Fitting a minibinder to a bacterial CBS domain protein

How does a small protein cover a greasy patch that is bordered by charges? Nonpolar side chains must fit closely enough to exclude water, while nearby charged groups need either a partner or continued access to solvent. That was the problem posed by a largely helical site on our target, a bacterial CBS domain-containing protein.

The target had this sequence: MKTVREILLDKGNQVWSVSPDSTVFEALQLMAEKNTGALLVMKEDRVAGIMTERDYARKVVLLGKVSKELLVKEIMSTTIFYVEPSFSTEDCMALMIDKRVRHLPVMHNGKLEGIISIGDVVKGVIDEKEFIISQLENYIKGERG

The starting binder, 63 residues long, had this one: DNNGRILTPKEVVYGVAAIYYLSQKGKYRKALAIAKQVAKRTTMKGAKELANEYIAELEEKLQ

This is the structural model for those sequences.
Amino acid sequence: MKTVREILLDKGNQVWSVSPDSTVFEALQLMAEKNTGALLVMKEDRVAGIMTERDYARKVVLLGKVSKELLVKEIMSTTIFYVEPSFSTEDCMALMIDKRVRHLPVMHNGKLEGIISIGDVVKGVIDEKEFIISQLENYIKGERG
Amino acid sequence: DNNGRILTPKEVVYGVAAIYYLSQKGKYRKALAIAKQVAKRTTMKGAKELANEYIAELEEKLQ
């Protein structure tokens, strides 16, 4: 089973961040520039939250709000779930499901080492398990058609 | 037929992974079918809510 360490070796360790007092518009610009769907929200040297494209879609666009008028701190997720490099992709998937999050920051020895997405984790789960996924489709569909 | 049989935690993990994987491949009807089964057959609150979110997203894509 692939680990978080292996995922980070493949995708890299870069994590992009903004201030809680940045506008949502500025955060979206950074996401576009860095081709990322999530940013850490840093206040001084502390992680204050995570802001994602999903937060924007749900908390700004669907509510008819204007991104240039909102601050990141108004829509960010403030409850953060961390993983370690030794976690397996299955462990990460289970955590993402249980906590309903699609991104997990990676911490090792008190230092932020990266961030992994649900896409990264699913790729790790599926690459060697395509046969298992096919069997699961049939198993889940076991009720009358 | 085991209609309503509760999925194990591992089956839920792989089921959610399959929803995402199939969605990324554009296989929306298959992804939706799995999402409905996960939502119906899990006792894990987080998994049920997540599957329902995927159902809404996938139904919109199929409209």

Every structure and binding effect here was computed, so each is an educated guess rather than a measurement.

At the start, the binder's first helix laid V13, V16, A17 and Y20 across a patch that included target M93, I97, I118 and V122. Its third helix offered E49, E53 and E57 to a cluster of target arginines. A script chose substitutions in the binder, and each mutant was compared with the best design so far, which I will call the reference.

Our model suggested that Y21Q had little effect on recognition of the target. Tyrosine at this first-helix position rested against target I126, and glutamine did too, so the aromatic ring seemed dispensable. The starting design remained the reference.

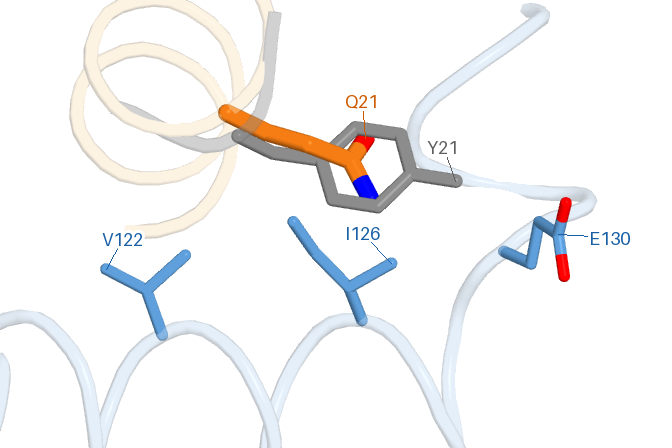
Binder Y21Q with target V122, I126 and E130, showing the old side chain in gray, the new one in orange and target residues in blue. The close-ups each come from a single predicted structure, whose polar contacts are dashed; the text goes by what most predictions agree on, which may be fewer bonds.

With G15R built into the first helix, the target was predicted to find the binder an essentially unchanged partner. Glycine had grazed target I140, and arginine only brushed target Y139. Neither made a substantial contact, and the substitution was not kept.

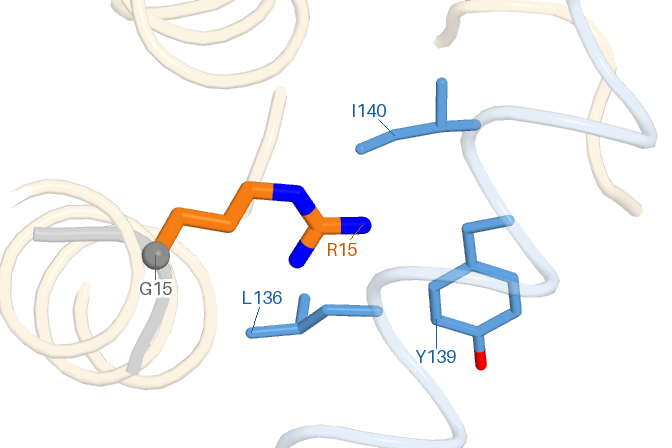
Binder G15R with target L136, Y139 and I140.

For A18K, the prediction was better binding. Neither alanine nor lysine held a steady target contact from this first-helix position, but the binder shifted, and its Y14 gained packing against target K129. The benefit may therefore have been indirect. This mutant became the reference.

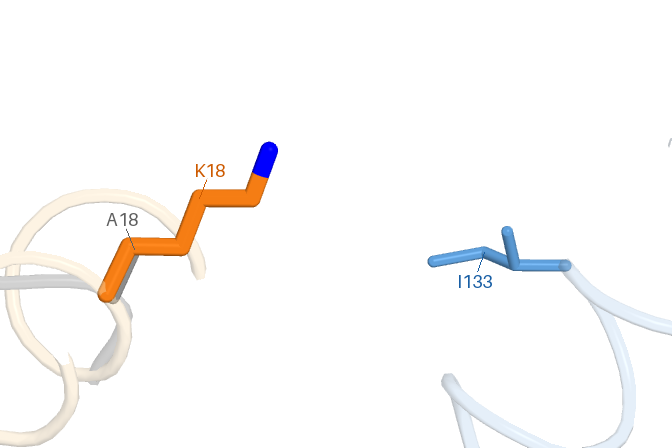
Binder A18K with target I133.

All told, the V16L mutant was expected to bind far more weakly. Valine on the first helix had sat against target M93 and I97, whereas with leucine the binder could not be placed reliably. Both residues are nonpolar, so I suspect that leucine's extra reach spoiled a close fit. Valine stayed.

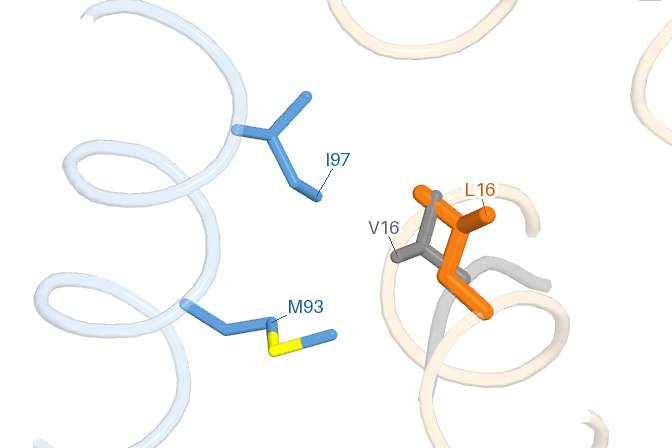
Binder V16L with target M93 and I97.

The model suggested that Y14P hindered recognition. Tyrosine had hydrogen-bonded to target E90 and lain against it and target V125 and K129, while the mutant had no convincing bound arrangement and was dropped. Proline removed the ring and, lacking a backbone amide hydrogen, may also have disturbed the first helix.

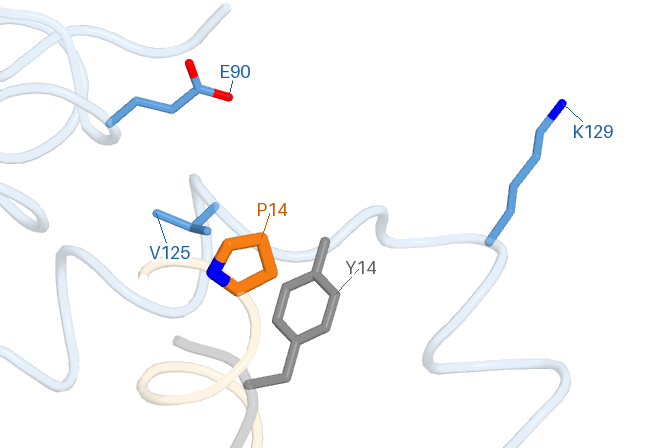
Binder Y14P with target E90, V125 and K129.

Putting A47I into the third helix made the binder a looser partner in the prediction. Alanine and isoleucine both only skimmed target I97, so the contacts did not explain the loss. The reference was unchanged.

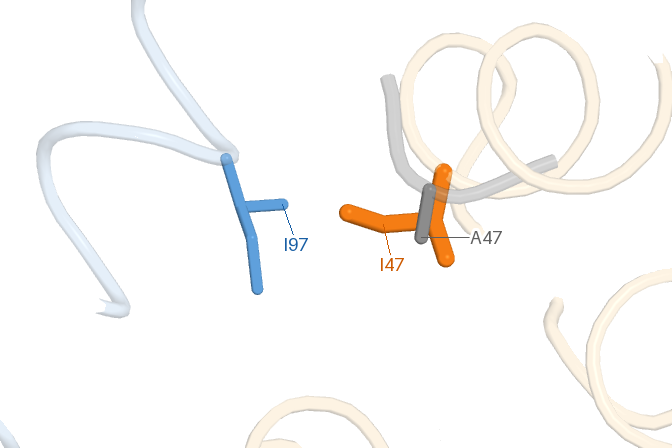
Binder A47I with target I97, the old binder laid onto the new pose.

For A47M, the computed verdict was much worse binding. Alanine's glancing contact with target I97 gave way to an uncertain complex. Since both larger residues had fared poorly, this position probably had little room, perhaps within the binder's own fold. Alanine was retained.

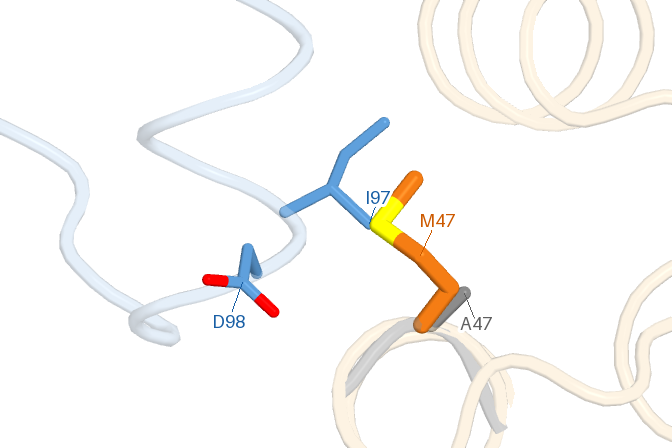
Binder A47M with target I97 and D98, the mutant laid onto the earlier design's pose.

On the reference carrying A18K, the G15R mutant was predicted to bind more strongly. Position 15 had no persistent target contact before or after, but binder A17 gained packing against target M93, V125 and I126. The same substitution had been neutral earlier, so its value apparently depended on K18, perhaps through how the helix was seated. The new reference carried G15R+A18K.

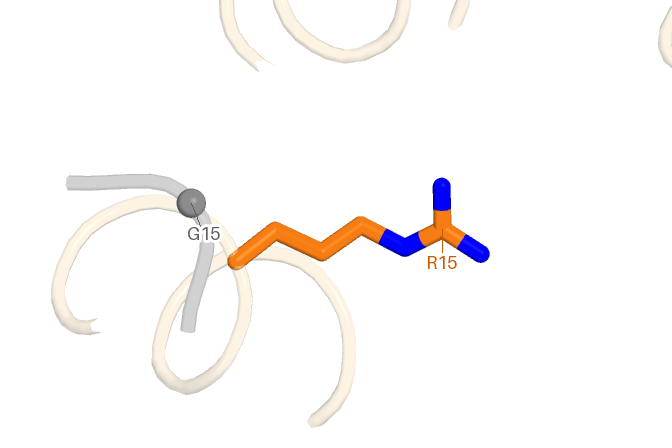
Binder G15R, with no target residue close enough to be drawn.

Our model suggested that E49W severely hindered recognition. Glutamate on the third helix had formed a salt bridge with target R100. Tryptophan merely leaned on that arginine, and binder A17 lost its contact with target M93. A bulky ring seemed a poor replacement for a polar partner, and glutamate stayed.

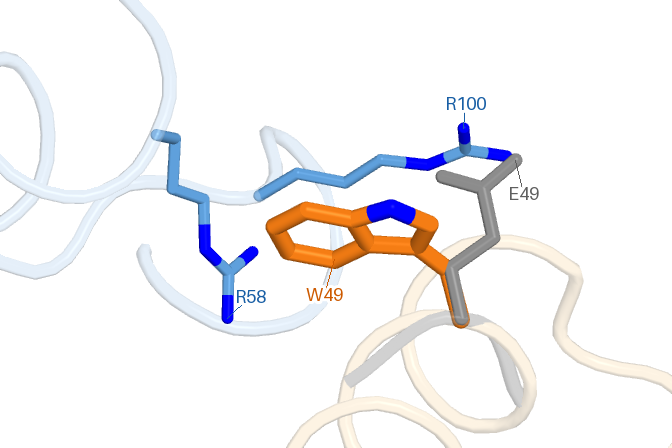
Binder E49W with target R58 and R100, the old binder laid onto the new pose.

With Y14K in place, the target was expected to find the binder a looser partner. In this reference, tyrosine lay against target V125, I126 and K129. Lysine instead formed salt bridges with target E90 and E128, while binder A17 lost touch with target I126. Ion pairs must compete with water, and these apparently did not repay the lost packing. The mutant was set aside.

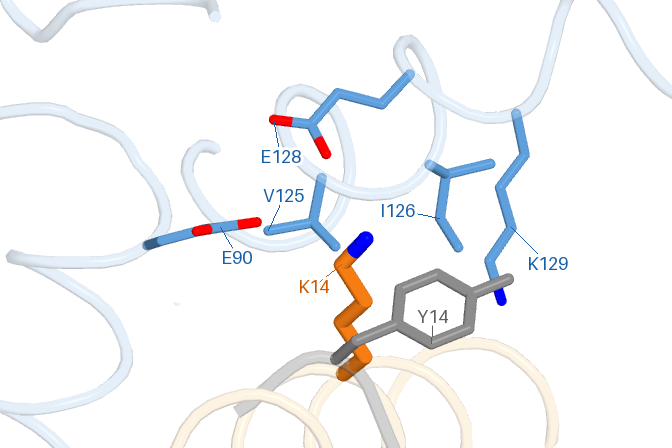
Binder Y14K with target E90, V125, I126, E128 and K129.

For Y20S, the forecast was far worse binding. This first-helix tyrosine had covered target I118, G119 and V122, and with serine no dependable pose emerged. Glycine leaves room for a ring to approach the target backbone, and serine was presumably too short to fill that space. Tyrosine was kept.

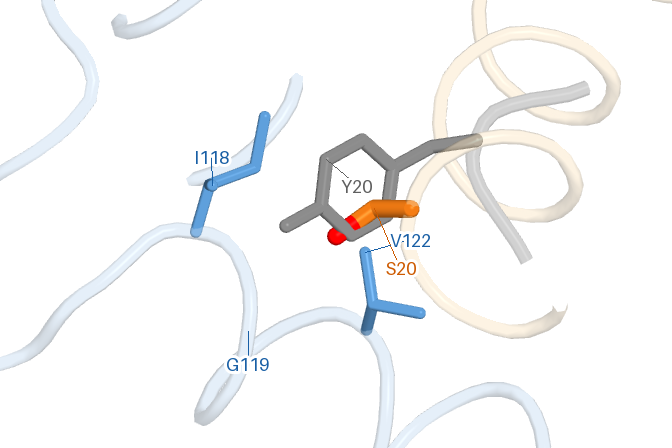
Binder Y20S with target I118, G119 and V122.

Overall, the V13F mutant was computed to bind much more weakly. Valine on the first helix had nestled against target M93 and A94, but phenylalanine left the binder's placement unresolved. The ring was probably too large for that spot, and the reference stood.

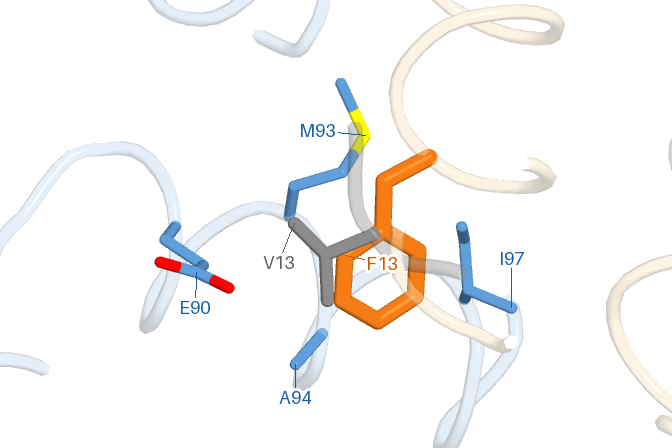
Binder V13F with target E90, M93, A94 and I97.

The model indicated that V13M impaired recognition. Methionine kept valine's contact with target M93 and exchanged target A94 for E90 and I97, while binder K10 gained a salt bridge to target E90. A flexible chain may have been easier to accommodate than a ring, yet still fitted less well than valine, which stayed.

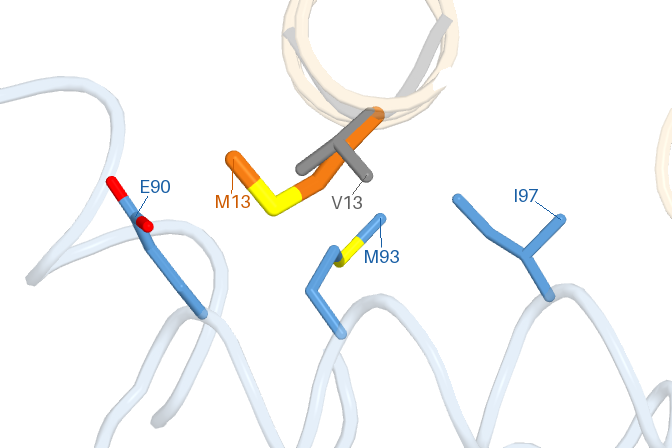
Binder V13M with target E90, M93 and I97, the old binder laid onto the new pose.

Engineering Y21F into the binder left it much the same partner in the prediction. Phenylalanine met target I126 just as tyrosine had. Taken with the glutamine result, this suggested that neither the hydroxyl nor the ring was essential. The reference kept its tyrosine.

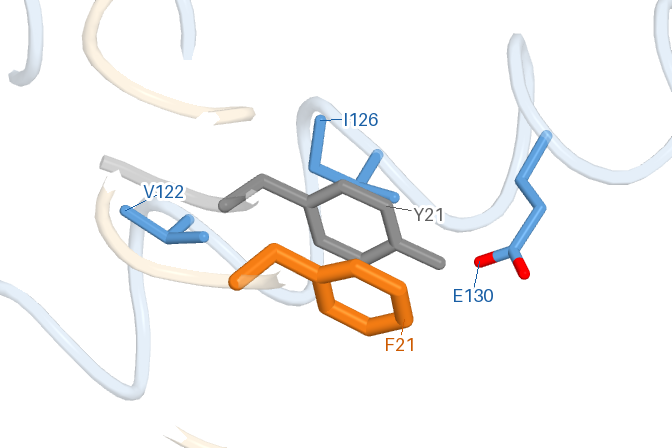
Binder Y21F with target V122, I126 and E130.

For V12I, the modelled result was worse binding. This first-helix valine no longer had a steady target contact in the reference. Isoleucine reached target I97, but binder A17 lost its packing against target M93. The new contact may have come at the cost of the helix's seating, and it was not carried forward.

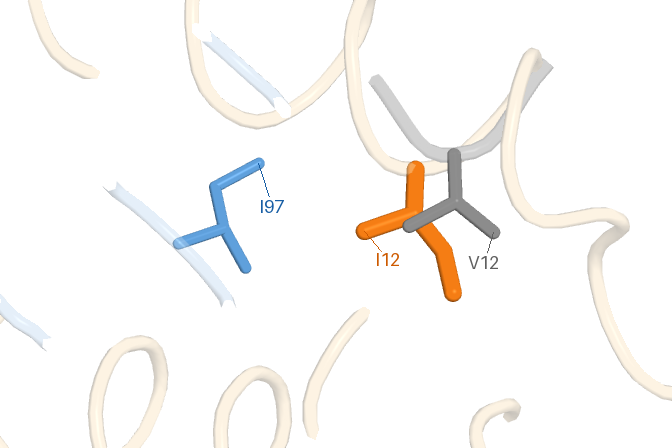
Binder V12I with target I97.

All told, the E49Q mutant was predicted to bind about as strongly as the reference. The salt bridge to target R100 became a hydrogen bond with packing against the same arginine. Set beside tryptophan, this implied that a polar partner of similar size could suffice without the charge. Glutamate remained.

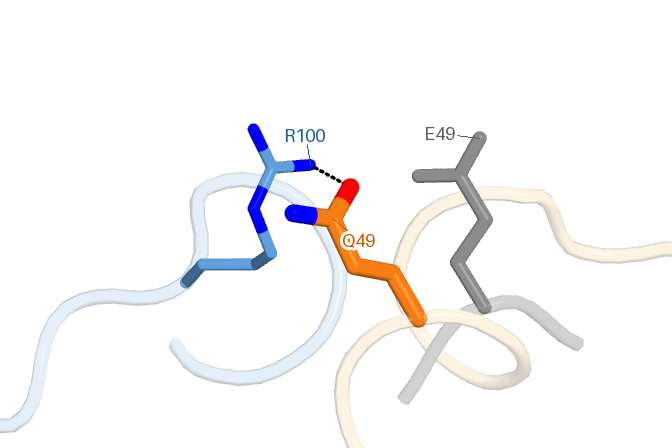
Binder E49Q with target R100.

Our model suggested that A17N greatly hindered recognition. Alanine on the first helix had been tucked among target M93, V122, V125 and I126, and the mutant could not be positioned with confidence. Asparagine likely brought too much bulk, along with an amide that such nonpolar neighbours could not satisfy. Alanine stayed.

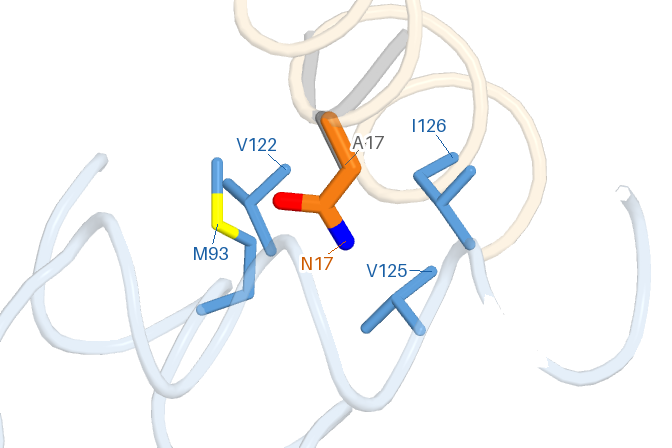
Binder A17N with target M93, V122, V125 and I126, the mutant laid onto the earlier design's pose.

With V13W introduced, the target was expected to find the binder a far looser partner. Valine's fit against target M93 and A94 was replaced by no credible complex. This agreed with phenylalanine and methionine in pointing to a tight space, least tolerant of rigid rings. The reference held.

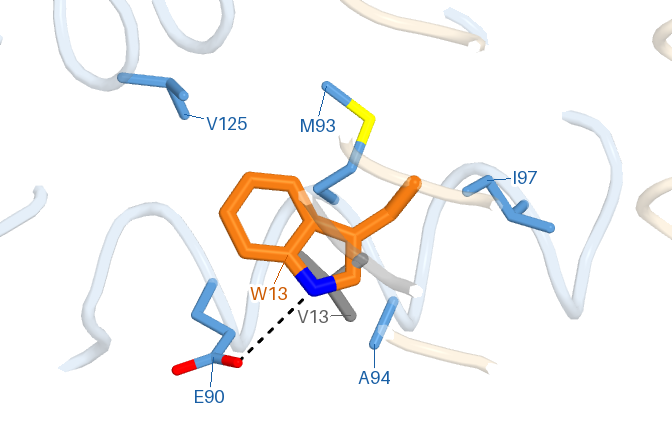
Binder V13W with target E90, M93, A94, I97 and V125.

For G46N, the prediction was better binding. Glycine on the third helix had hardly reached target I97. Asparagine hydrogen-bonded to the backbone of target D98 and rested against target D98 and R100. Elsewhere, binder K10 gained packing against target E90 and binder L50 against target R100, although binder A17 lost target I126. The amide plausibly anchored the binder where the target helix gave way to a loop. This mutant became the reference.

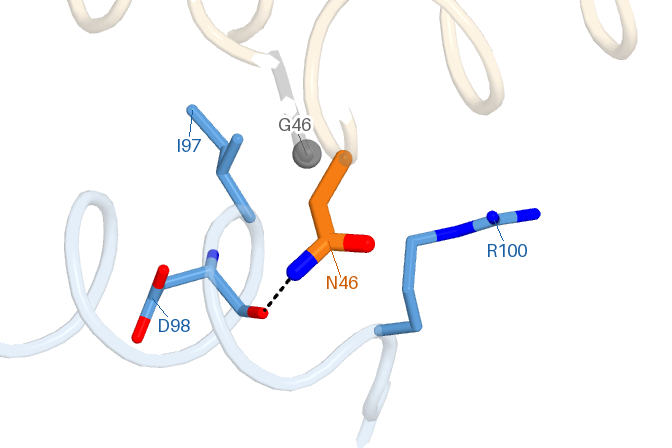
Binder G46N with target I97, D98 and R100.

The best design overall was thus G15R+A18K+G46N, which was predicted to bind far better than the start and had a confidently modelled interface. In that complex, binder K18 lay against target I126, while binder R15 still had no steady target contact.

Its sequence was: DNNGRILTPKEVVYRVAKIYYLSQKGKYRKALAIAKQVAKRTTMKNAKELANEYIAELEEKLQ

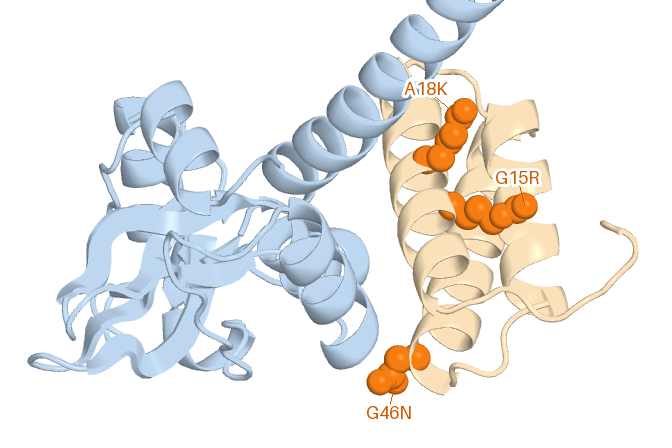
The whole final complex, with the target in pale blue, the binder in pale orange and the side chains that differ from the start as orange spheres.

So what did this target want from a binder? On the first helix, the predictions favored compact nonpolar residues, V13, V16 and A17, against the patch formed by target M93, A94, I97, V122 and V125. They favored large rings on either side, with binder Y14 against target I126 and K129 and binder Y20 over target I118, G119 and V122. Binder position 21 tolerated both alternatives tried. Lysine at binder position 18 helped, as did arginine at 15 once that lysine was present, probably by indirect means.

On the third helix, the predictions favored asparagine at 46 to meet the target backbone, a small residue at 47, and glutamate or glutamine at 49 to engage target R100. Binder L50 covered target I97, and binder E53 and E57 paired with target R54 and R58, though those binder positions were never varied.

The changes to avoid were added bulk at binder positions 12, 13, 16 and 47, a larger polar residue at 17, tryptophan at 49, and loss of the ring at 14 or 20. Several mutants gained a contact and still lost predicted affinity. What the predictions favored was keeping the close nonpolar fit at the centre and adding polar contact at its edge.